The target is a CENP-V/GFA domain-containing protein from Mycosphaerellales: MSYNGKCHCGHHEWTVELKDDQQNHILCHCDTCKILGGGAFTMNQIIPKNQLKITKGGEPSKYTYYGDSGKGVNCYYCPKCTTHIYHHQEVMGPDTIIARTALLKDGRDKFDVGAEIYGKAKMKWEKEIAQTFETLPPS

The starting binder is an antibody Fv: VH: EVKLQQSGAELVKPGASVKLSCTASGFLLDFYGIHWVKQRPGQGLEWIGRIELIDLITKYDPKFQGKATITVDMYSNIAYLRLTSLTSEDTAVYYCGRLPFFDNFELWGAGTTVTVSS VL: DIELTQSPSSVPVTLGESVSISCRSSTSVLEFNGLPFLYWFLQRPGQSPQLLIYYGSKRASGVSDRFSGSGSGTDFTLRISRVEAGDFGVYYCLQPSVTLNTFGSGTKLEIK

Predicted structure:
């Protein structure tokens, strides 16, 4: 099913294709997500890169930081309003991205929470909403 | 070609140690890394452990604590399984494998036969 | 400790018949996006394991639609429709957990 995203200022627009089992939020509580998002967690889905298409505004701006593995995390955002559209963790290979589901017009309010990751960084006042993993799910 | 190439058969004496290798070709060892599995002759599969490459943490089944050590050389793209204080119960085929997580990428080595004989 | 009990331990099957294999866990299987972390493998004689099903119900690449997985919580089933000669071997379920992975006891599928 196709979902539409738009940054705050409207300069960038995109579509995200989500399969039935991808129509959920994954909450990430890691410290970086709190810093970059300015909130208690970020709301995400892990998808193949080709399921997200920028339809307006051209290629987003990129900010790269490096994780513990030494591999980059490439964050793609609107340069006009700073809306973070998706990121690519190089450790996950070239074809997997993490899209911000909080930005999907008909998805944000409709989707349930499918999992919580980096639960070790949850603040004491946060309830468990879904299956919570201390860092990441096992392989 | 994408594959996991395992080292050759080992014939060892009781009490010795052995180090098995598992070389990734056509892809880089990544995120969820490599699992090691034991199979004794005529027996089922036993999970030994895994190394999680995102944080380089190893996890072991309790029955292999102190017996097995899993390491990885990220530069050479090789995972290792070291077995110590070998007994006849360690005679088995040892497989390395990658299991899918956010992808459908699954891959197994052909196995390394270890024979412990007195 | 997690235990995965498979039943039956062995099942003779005639080519073209359908069969179901059960996997029961001593603990609830973890879920992600509503999908359980439960895998099914086939090991043919003298070969490495081959993944058939992951996330309880998703078929691995190149696996026939004759294989289907179902279940949740502690009870899972692998169904094989129209059994073919290449389907004989030992079937294993696998349950990942945060601390370890657990293989089931195995089910041998053999020609009747």
């Amino acid at each position: 099913m196709s979902y539409n995203g738009k940054c705050h200022c409207g300069h960038h627009e995109w579509t995200v294709e989500l399969k039935d089992d991808q129509q959920n939020h994954i909450l990430c509580h890691c410290d970086t997500c709190k810093i970059l998002g300015g909130g208690a967690f970020t709301m995400n889905q892990i998808i193949p890169k080709n399921q997200l298409k920028i339809t307006k505004g051209g290629e987003p701006s990129k900010y790269t930081y490096y994780g513990d593995s030494g591999k980059g995390v490439n964050c793609y955002y609107c340069p006009k309003c700073t809306t973070h559209i998706y990121h690519h963790q190089e450790v996950m290979g070239p074809d997997t991205i993490i899209a911000r589901t909080a930005l999907l017009k008909d998805g944000r309010d409709k989707f349930d929470v499918g999992a919580e990751i980096y639960g070790k960084a949850k603040m004491k006042w946060e309830k468990e909403i879904a299956q919570t993993f201390e860092t990441l799910p096992p392989s | 070609e994408v594959k996991l190439q395992q080292s050759g058969a080992e014939l060892v004496k009781p009490g010795a140690s052995v180090k098995l290798s598992c070389t990734a070709s056509g892809f880089l060892l990544d995120f969820y890394g490599i699992h090691w599995v034991k199979q004794r002759p005529g027996q089922g599969l036993e999970w030994i452990g895994r190394i999680e490459l995102i944080d380089l943490i190893t996890k072991y089944d309790p029955k292999f604590q102190g017996k097995a050590t899993i390491t990885v050389d990220m530069y050479s793209n090789i995972a290792y399984l070291r077995l110590t204080s070998l007994t006849s119960e360690d005679t088995a085929v040892y497989y390395c494998g990658r299991l899918p997580f956010f992808d459908n990428f699954e891959l197994w080595g052909a196995g390394t036969t270890v024979t412990v004989s007195s | 400790d997690i235990e995965l009990t498979q039943s039956p331990s062995s099942v003779p099957v005639t080519l073209g018949e359908s069969v179901s294999i059960s996997c029961r866990s001593s603990t609830s299987v973890l879920e992600f996006n509503g999908l359980p972390f439960l895998y099914w493998f086939l090991q043919r004689p003298g070969q490495s394991p081959q993944l058939l099903i992951y996330y309880g119900s998703k078929r691995a690449s190149g696996v026939s639609d004759r294989f289907s997985g179902s279940g949740s919580g502690t009870d899972f089933t692998l169904r094989i429709s129209r059994v073919e000669a290449g389907d004989f071997g030992v079937y294993y379920c696998l349950q990942p957990s945060v601390t370890l992975n657990t293989f089931g006891s195995g089910t041998k599928l053999e020609i009747k």

The site includes helix residues D21, V91 and M92, strand residues such as I26, I46, K71 and A115, and loop residues, notably the C-terminal tail from Q131 to S139. Binder residues carry VH or VL, numbered sequentially along each chain; bare residue names belong to the target. Every structure and outcome here comes from computation, not experiment. Each candidate is compared with the parent, the best design so far. The starting Fv cannot be placed reliably on the target.

We begin with VL K58R and VL V98F, and predicted affinity sinks below the parent's. One mutation keeps a positive charge in CDR-L2, while the other adds an aromatic ring to CDR-L3. Neither design has a dependable pose, so contacts cannot explain the drop. Both mutations are discarded.

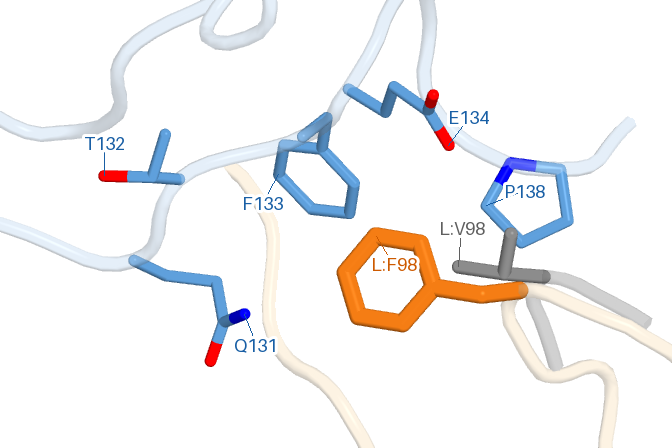
VL V98F near Q131, F133 and P138, with the old side chain gray, the new one orange and target residues blue. Here and below, any dashes link polar atoms that lie close in one sampled model; a bond that most other predictions lack is treated as absent in the text.

With VL P96I, predicted engagement with the target intensifies. A pose now emerges, in which the CDR-L3 isoleucine rests against P138. Its branched hydrocarbon suits the nonpolar proline ring, and removing the binder's own proline may also free the loop backbone. This candidate becomes the parent.

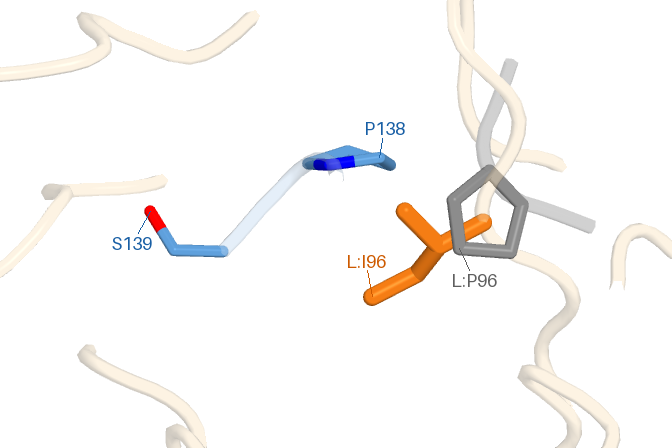
VL P96I beside P138 and S139.

VL F32I with VL S97W is predicted to make the Fv bind far worse. In the parent, VL F32 of CDR-L1 lies against I26, A115, F133 and P137, whereas VL S97 only grazes P138. The candidate has no reliable pose. Isoleucine may fill that hydrophobic patch poorly, or tryptophan may crowd the tail. The parent stays.

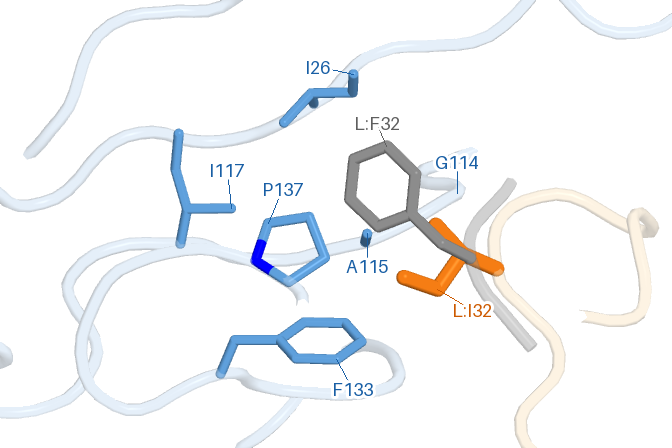
VL F32I overlaid on the parent's pose, among I26, A115, F133 and P137.

For VH L28T with VL G56A, computed affinity rises above the parent's. VH 28, in CDR-H1, merely brushes K71 before and after, and VL 56, in CDR-L2, makes no lasting contact either way. Elsewhere VH F31 gains contact with L136, so the benefit may be indirect. Both mutations are carried forward.

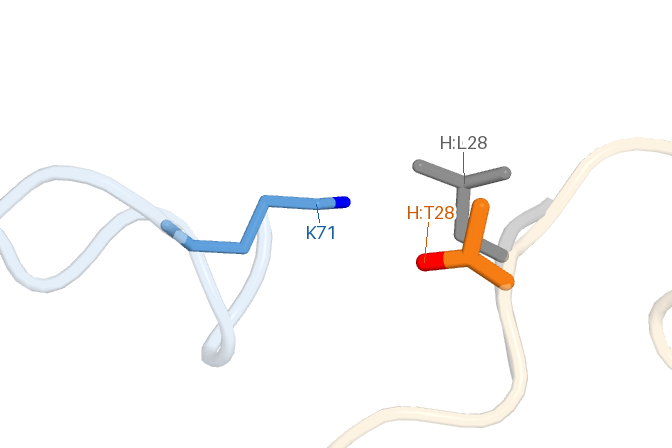
VH L28T near K71.

Next come VH D55E, VH L99K and VL R59L, and modelled engagement strengthens. In CDR-H2, the aspartate hardly reached T135; the longer glutamate lies against it and forms a salt bridge with K120. In CDR-H3, the leucine had no steady partner, but lysine donates a hydrogen bond to the P138 backbone and touches S139. VL 59 remains off the interface.

Around them, VH F101 gains I46 and L136, and VL L30 gains Q131, while VH Y32 loses its hydrogen bond to the M92 backbone and VL F32 loses I117. The new polar contacts plausibly help, though no single mutation can be credited. All three are kept.

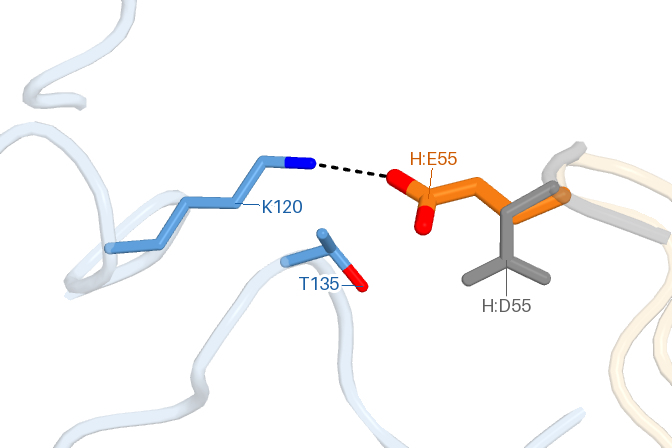
VH D55E with K120 and T135.

VL L35N is expected to leave binding about the same. The CDR-L1 leucine sits against D21; asparagine keeps that contact and adds a hydrogen bond. An exposed hydrogen bond often gains little, because it replaces bonds to water. The parent keeps its leucine.

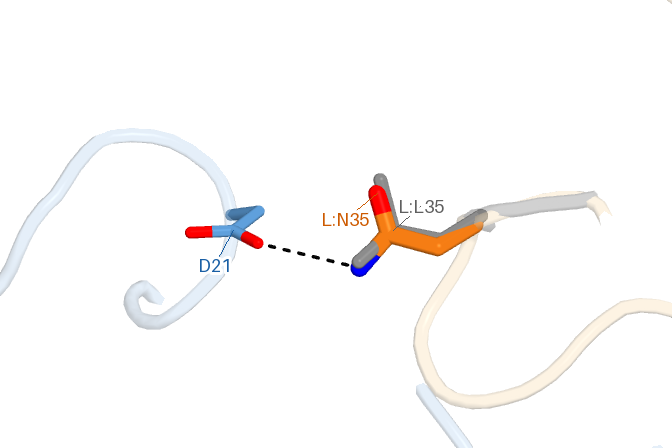
VL L35N beside D21.

With VH P100I, VL F32P, VL N33R and VL I96V, predicted affinity falls far below the parent's. No trustworthy pose remains. VH P100 only skimmed S139, but the others had clearer roles: VL F32 covered the hydrophobic patch, VL I96 met P138, and VL N33 touched I26 while its backbone hydrogen-bonded to that of G114. Proline removes the aromatic ring and may distort the neighbouring backbone, although any of the four could contribute. None is kept.

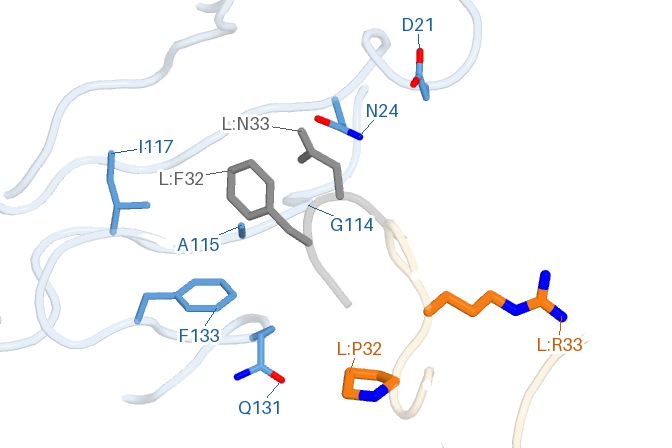
VL N33R and VL F32P overlaid on the parent's pose, near N24, G114, A115 and F133.

For VH F102I with VL F32T, modelled engagement fades sharply. The parent has VH F102 of CDR-H3 against I46 and VL F32 on its patch; the candidate cannot be placed with confidence. Replacing both rings with smaller, branched side chains probably sacrifices too much nonpolar contact. The parent stands.

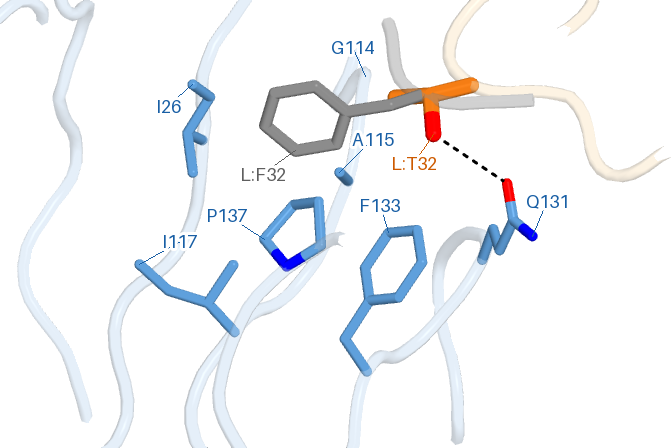
VL F32T among I26, A115, F133 and P137.

VH T28K, VH F31Y and VL L30F together are predicted to make binding much worse. Before, VH T28 grazed K71, VH F31 lay on V91 and M92, and VL L30 met Q131, F133 and P138; afterwards the pose is uncertain. A lysine near K71, a hydroxyl near nonpolar side chains and extra bulk against the tail are all possible liabilities. The set is dropped.

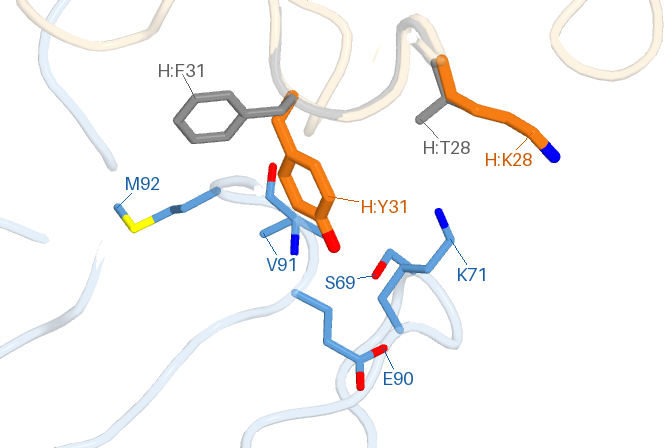
VH F31Y and VH T28K overlaid on the parent's pose, near K71, V91 and M92.

With VH E55V, VL L30I, VL E31Q and VL F37L, computed affinity climbs above the parent's. VH 55 gives up the K120 salt bridge and T135 for a hydrophobic contact with L136, and VH H35 newly touches S139. In CDR-L1, VL 30 keeps Q131 and F133 but releases P138, VL 37 keeps P138 but releases P137, and VL 31 still just brushes Q131 and F133. Losing contacts evidently need not hurt, perhaps because the remaining ones fit better. All four enter the parent.

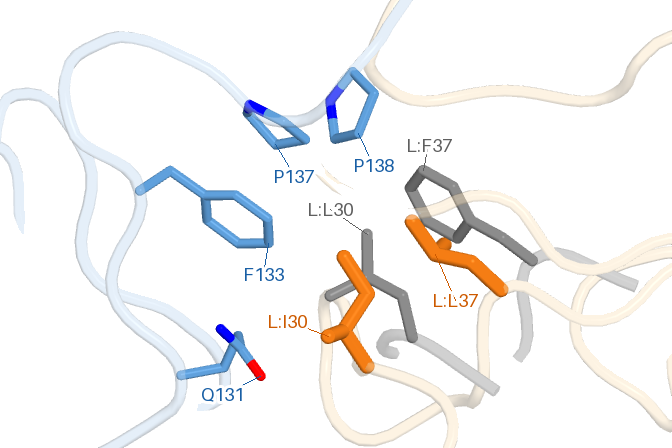
VL L30I and VL F37L along Q131, F133, P137 and P138.

For VH F31A with VH G33A, predicted engagement weakens. Without its ring, VH 31 keeps V91 but loses M92. The new methyl at VH 33 presses on S139, which glycine scarcely touched, and the tail's contacts rearrange. VH K99 loses its hydrogen bond to P138, VH F101 loses S139, and VL I30 loses Q131. New contacts from VH R50 to the S139 backbone, VL F32 to I46 and VL V98 to P138 apparently fail to compensate. The parent is retained.

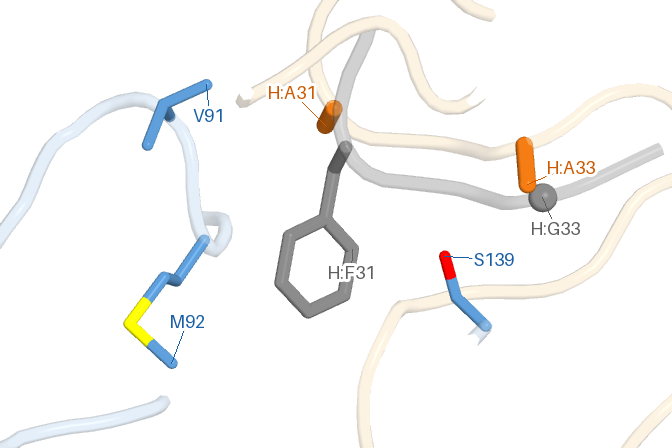
VH F31A and VH G33A with V91, M92 and S139.

VH L29S, VH G33A and VL I30L are expected to make the Fv bind worse. VH 29, previously without a stable contact, now touches M92 and hydrogen-bonds to the V91 backbone, as does the VH D30 backbone. VL 30 regains P138, VH F31 meets L136, and VH E52 meets S139.

Yet VH A33 again presses on S139, the VH K99 hydrogen bond again disappears, and VH H35 and VH F101 both lose S139. The repetition suggests that glycine leaves needed room for the tail, though VH G33A is never tested alone. These mutations are set aside.

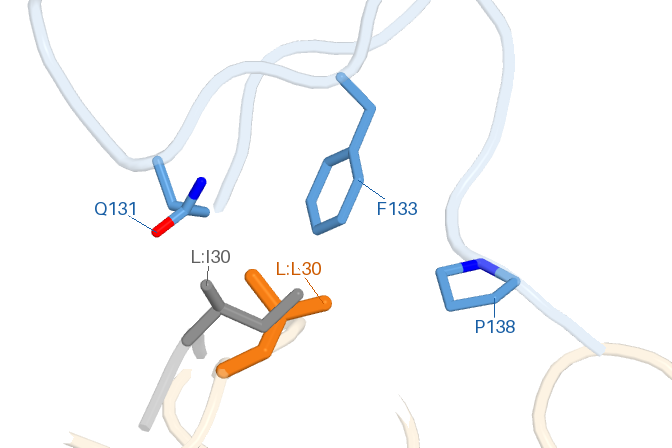
VL I30L beside Q131, F133 and P138.

With VH E52L and VL F32M, predicted affinity drops far below the parent's. VH E52, in CDR-H2, made only glancing contact with P138 and S139, while VL F32 held its usual patch. The pose becomes unreliable. Methionine is hydrophobic but flexible and may not substitute for a flat ring, though the lost glutamate could also matter. Neither mutation is kept.

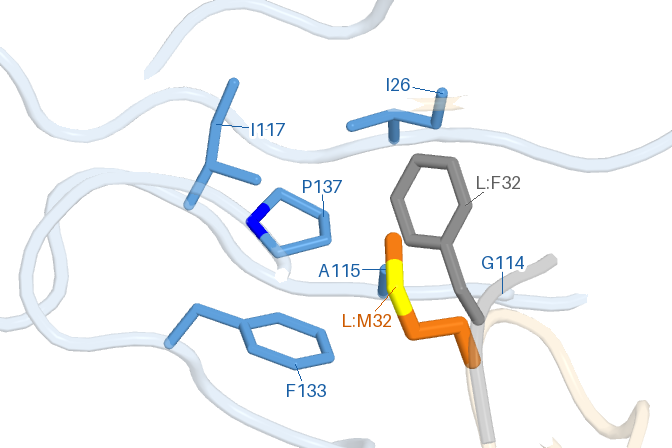
VL F32M overlaid on the parent's pose, among I26, A115, F133 and P137.

For VH D30G, VH F101W, VL N33D and VL S97D, modelled engagement declines steeply. In the parent, VH D30 forms a salt bridge with K71, and VH F101 nestles among I46, M92, L136, P137 and S139. VL N33 touches I26 and hydrogen-bonds with N24, Q45 and G114; VL S97 grazes P138. The candidate has no dependable pose. Glycine cannot make the salt bridge, tryptophan may overfill its space, and aspartate lacks asparagine's side-chain donor. The causes cannot be separated, and the parent stays.

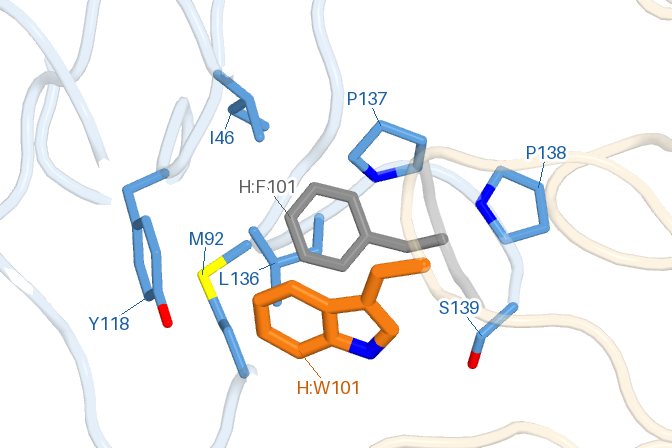
VH F101W overlaid on the parent's pose, among I46, M92, L136, P137 and S139.

VH V55E alone is predicted to make binding worse. Valine's contact with L136 gives way to a hydrogen bond and contact with T135. The earlier K120 salt bridge does not return, and VH H35 loses S139. This reversion isolates the position: in this background valine is favored, probably because it covers a nonpolar neighbour without the cost of desolvating a charge. Valine stays.

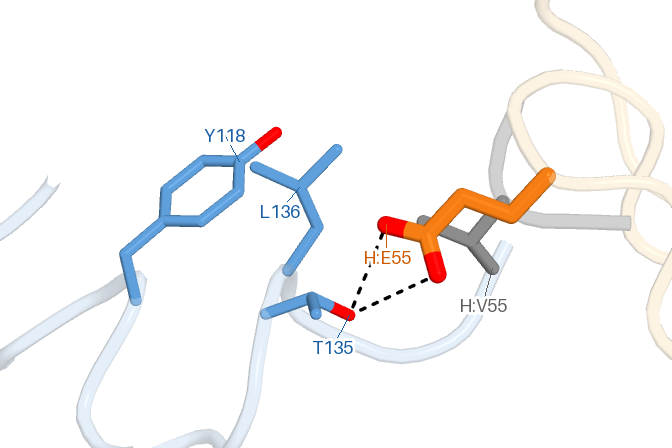
VH V55E near Y118, T135 and L136.

With VH D30G, VL I30V, VL N33V and VL L35E, computed affinity sinks far below the parent's. No pose can be trusted. The mutations remove the partner of K71, shorten the side chain on Q131 and F133, delete the VL N33 amide, and put a negative charge where leucine met D21. Lost polar contacts and charge repulsion are both plausible causes. All four are rejected.

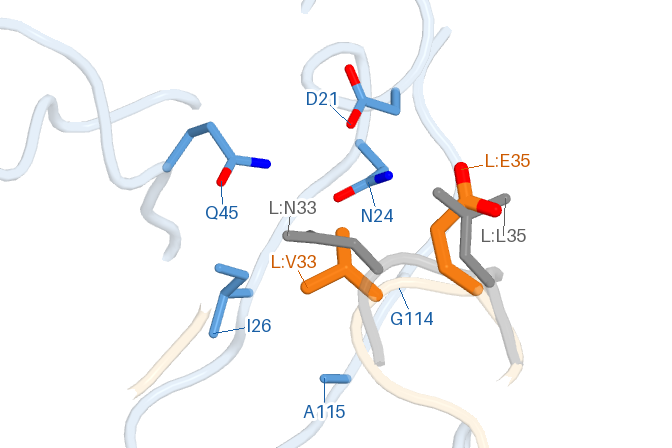
VL N33V and VL L35E overlaid on the parent's pose, near D21, N24, Q45 and G114.

The best design overall carries VH L28T, D55V and L99K, with VL L30I, E31Q, F37L, G56A, R59L and P96I. It is predicted to bind far better than the start, with moderate confidence in its interface: VH: EVKLQQSGAELVKPGASVKLSCTASGFTLDFYGIHWVKQRPGQGLEWIGRIELIVLITKYDPKFQGKATITVDMYSNIAYLRLTSLTSEDTAVYYCGRKPFFDNFELWGAGTTVTVSS VL: DIELTQSPSSVPVTLGESVSISCRSSTSVIQFNGLPLLYWFLQRPGQSPQLLIYYASKLASGVSDRFSGSGSGTDFTLRISRVEAGDFGVYYCLQISVTLNTFGSGTKLEIK

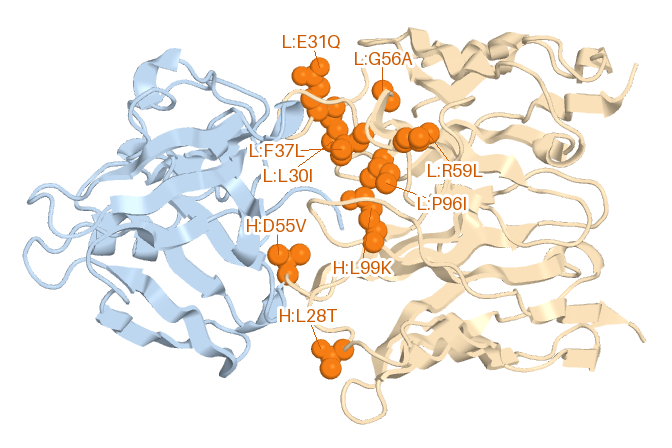
The whole final complex, with the target pale blue, the binder pale orange and side chains that differ from the start as orange spheres.

The predictions favor a largely hydrophobic grip on the tail and the surface beside it. Phenylalanines carry much of the interface: VL F32 on I26, A115, F133 and P137, VH F101 and VH F102 around I46 and M92, and VH F31 on V91 and M92. Aliphatic side chains line the tail, with VL I96 and VL L37 on P138, VH I54 and VH V55 on L136, and VL I30 and VL V98 on F133. Of these, VL I96 and VH V55 have support from single mutations.

The favored polar partners are an acid at VH 30 for K71, an amide at VL 33 for Q45, and lysines at VH 99 for the P138 backbone and VL 58 for D21. VH H35 holds the S139 backbone, and the CDR-L1 backbone pairs with G114.

The predictions argue against glutamate at VH 55 in place of valine. More tentatively, since these mutations always come with others, they discourage replacing the four phenylalanines or VL N33, adding bulk at VH G33, and placing an acid opposite D21.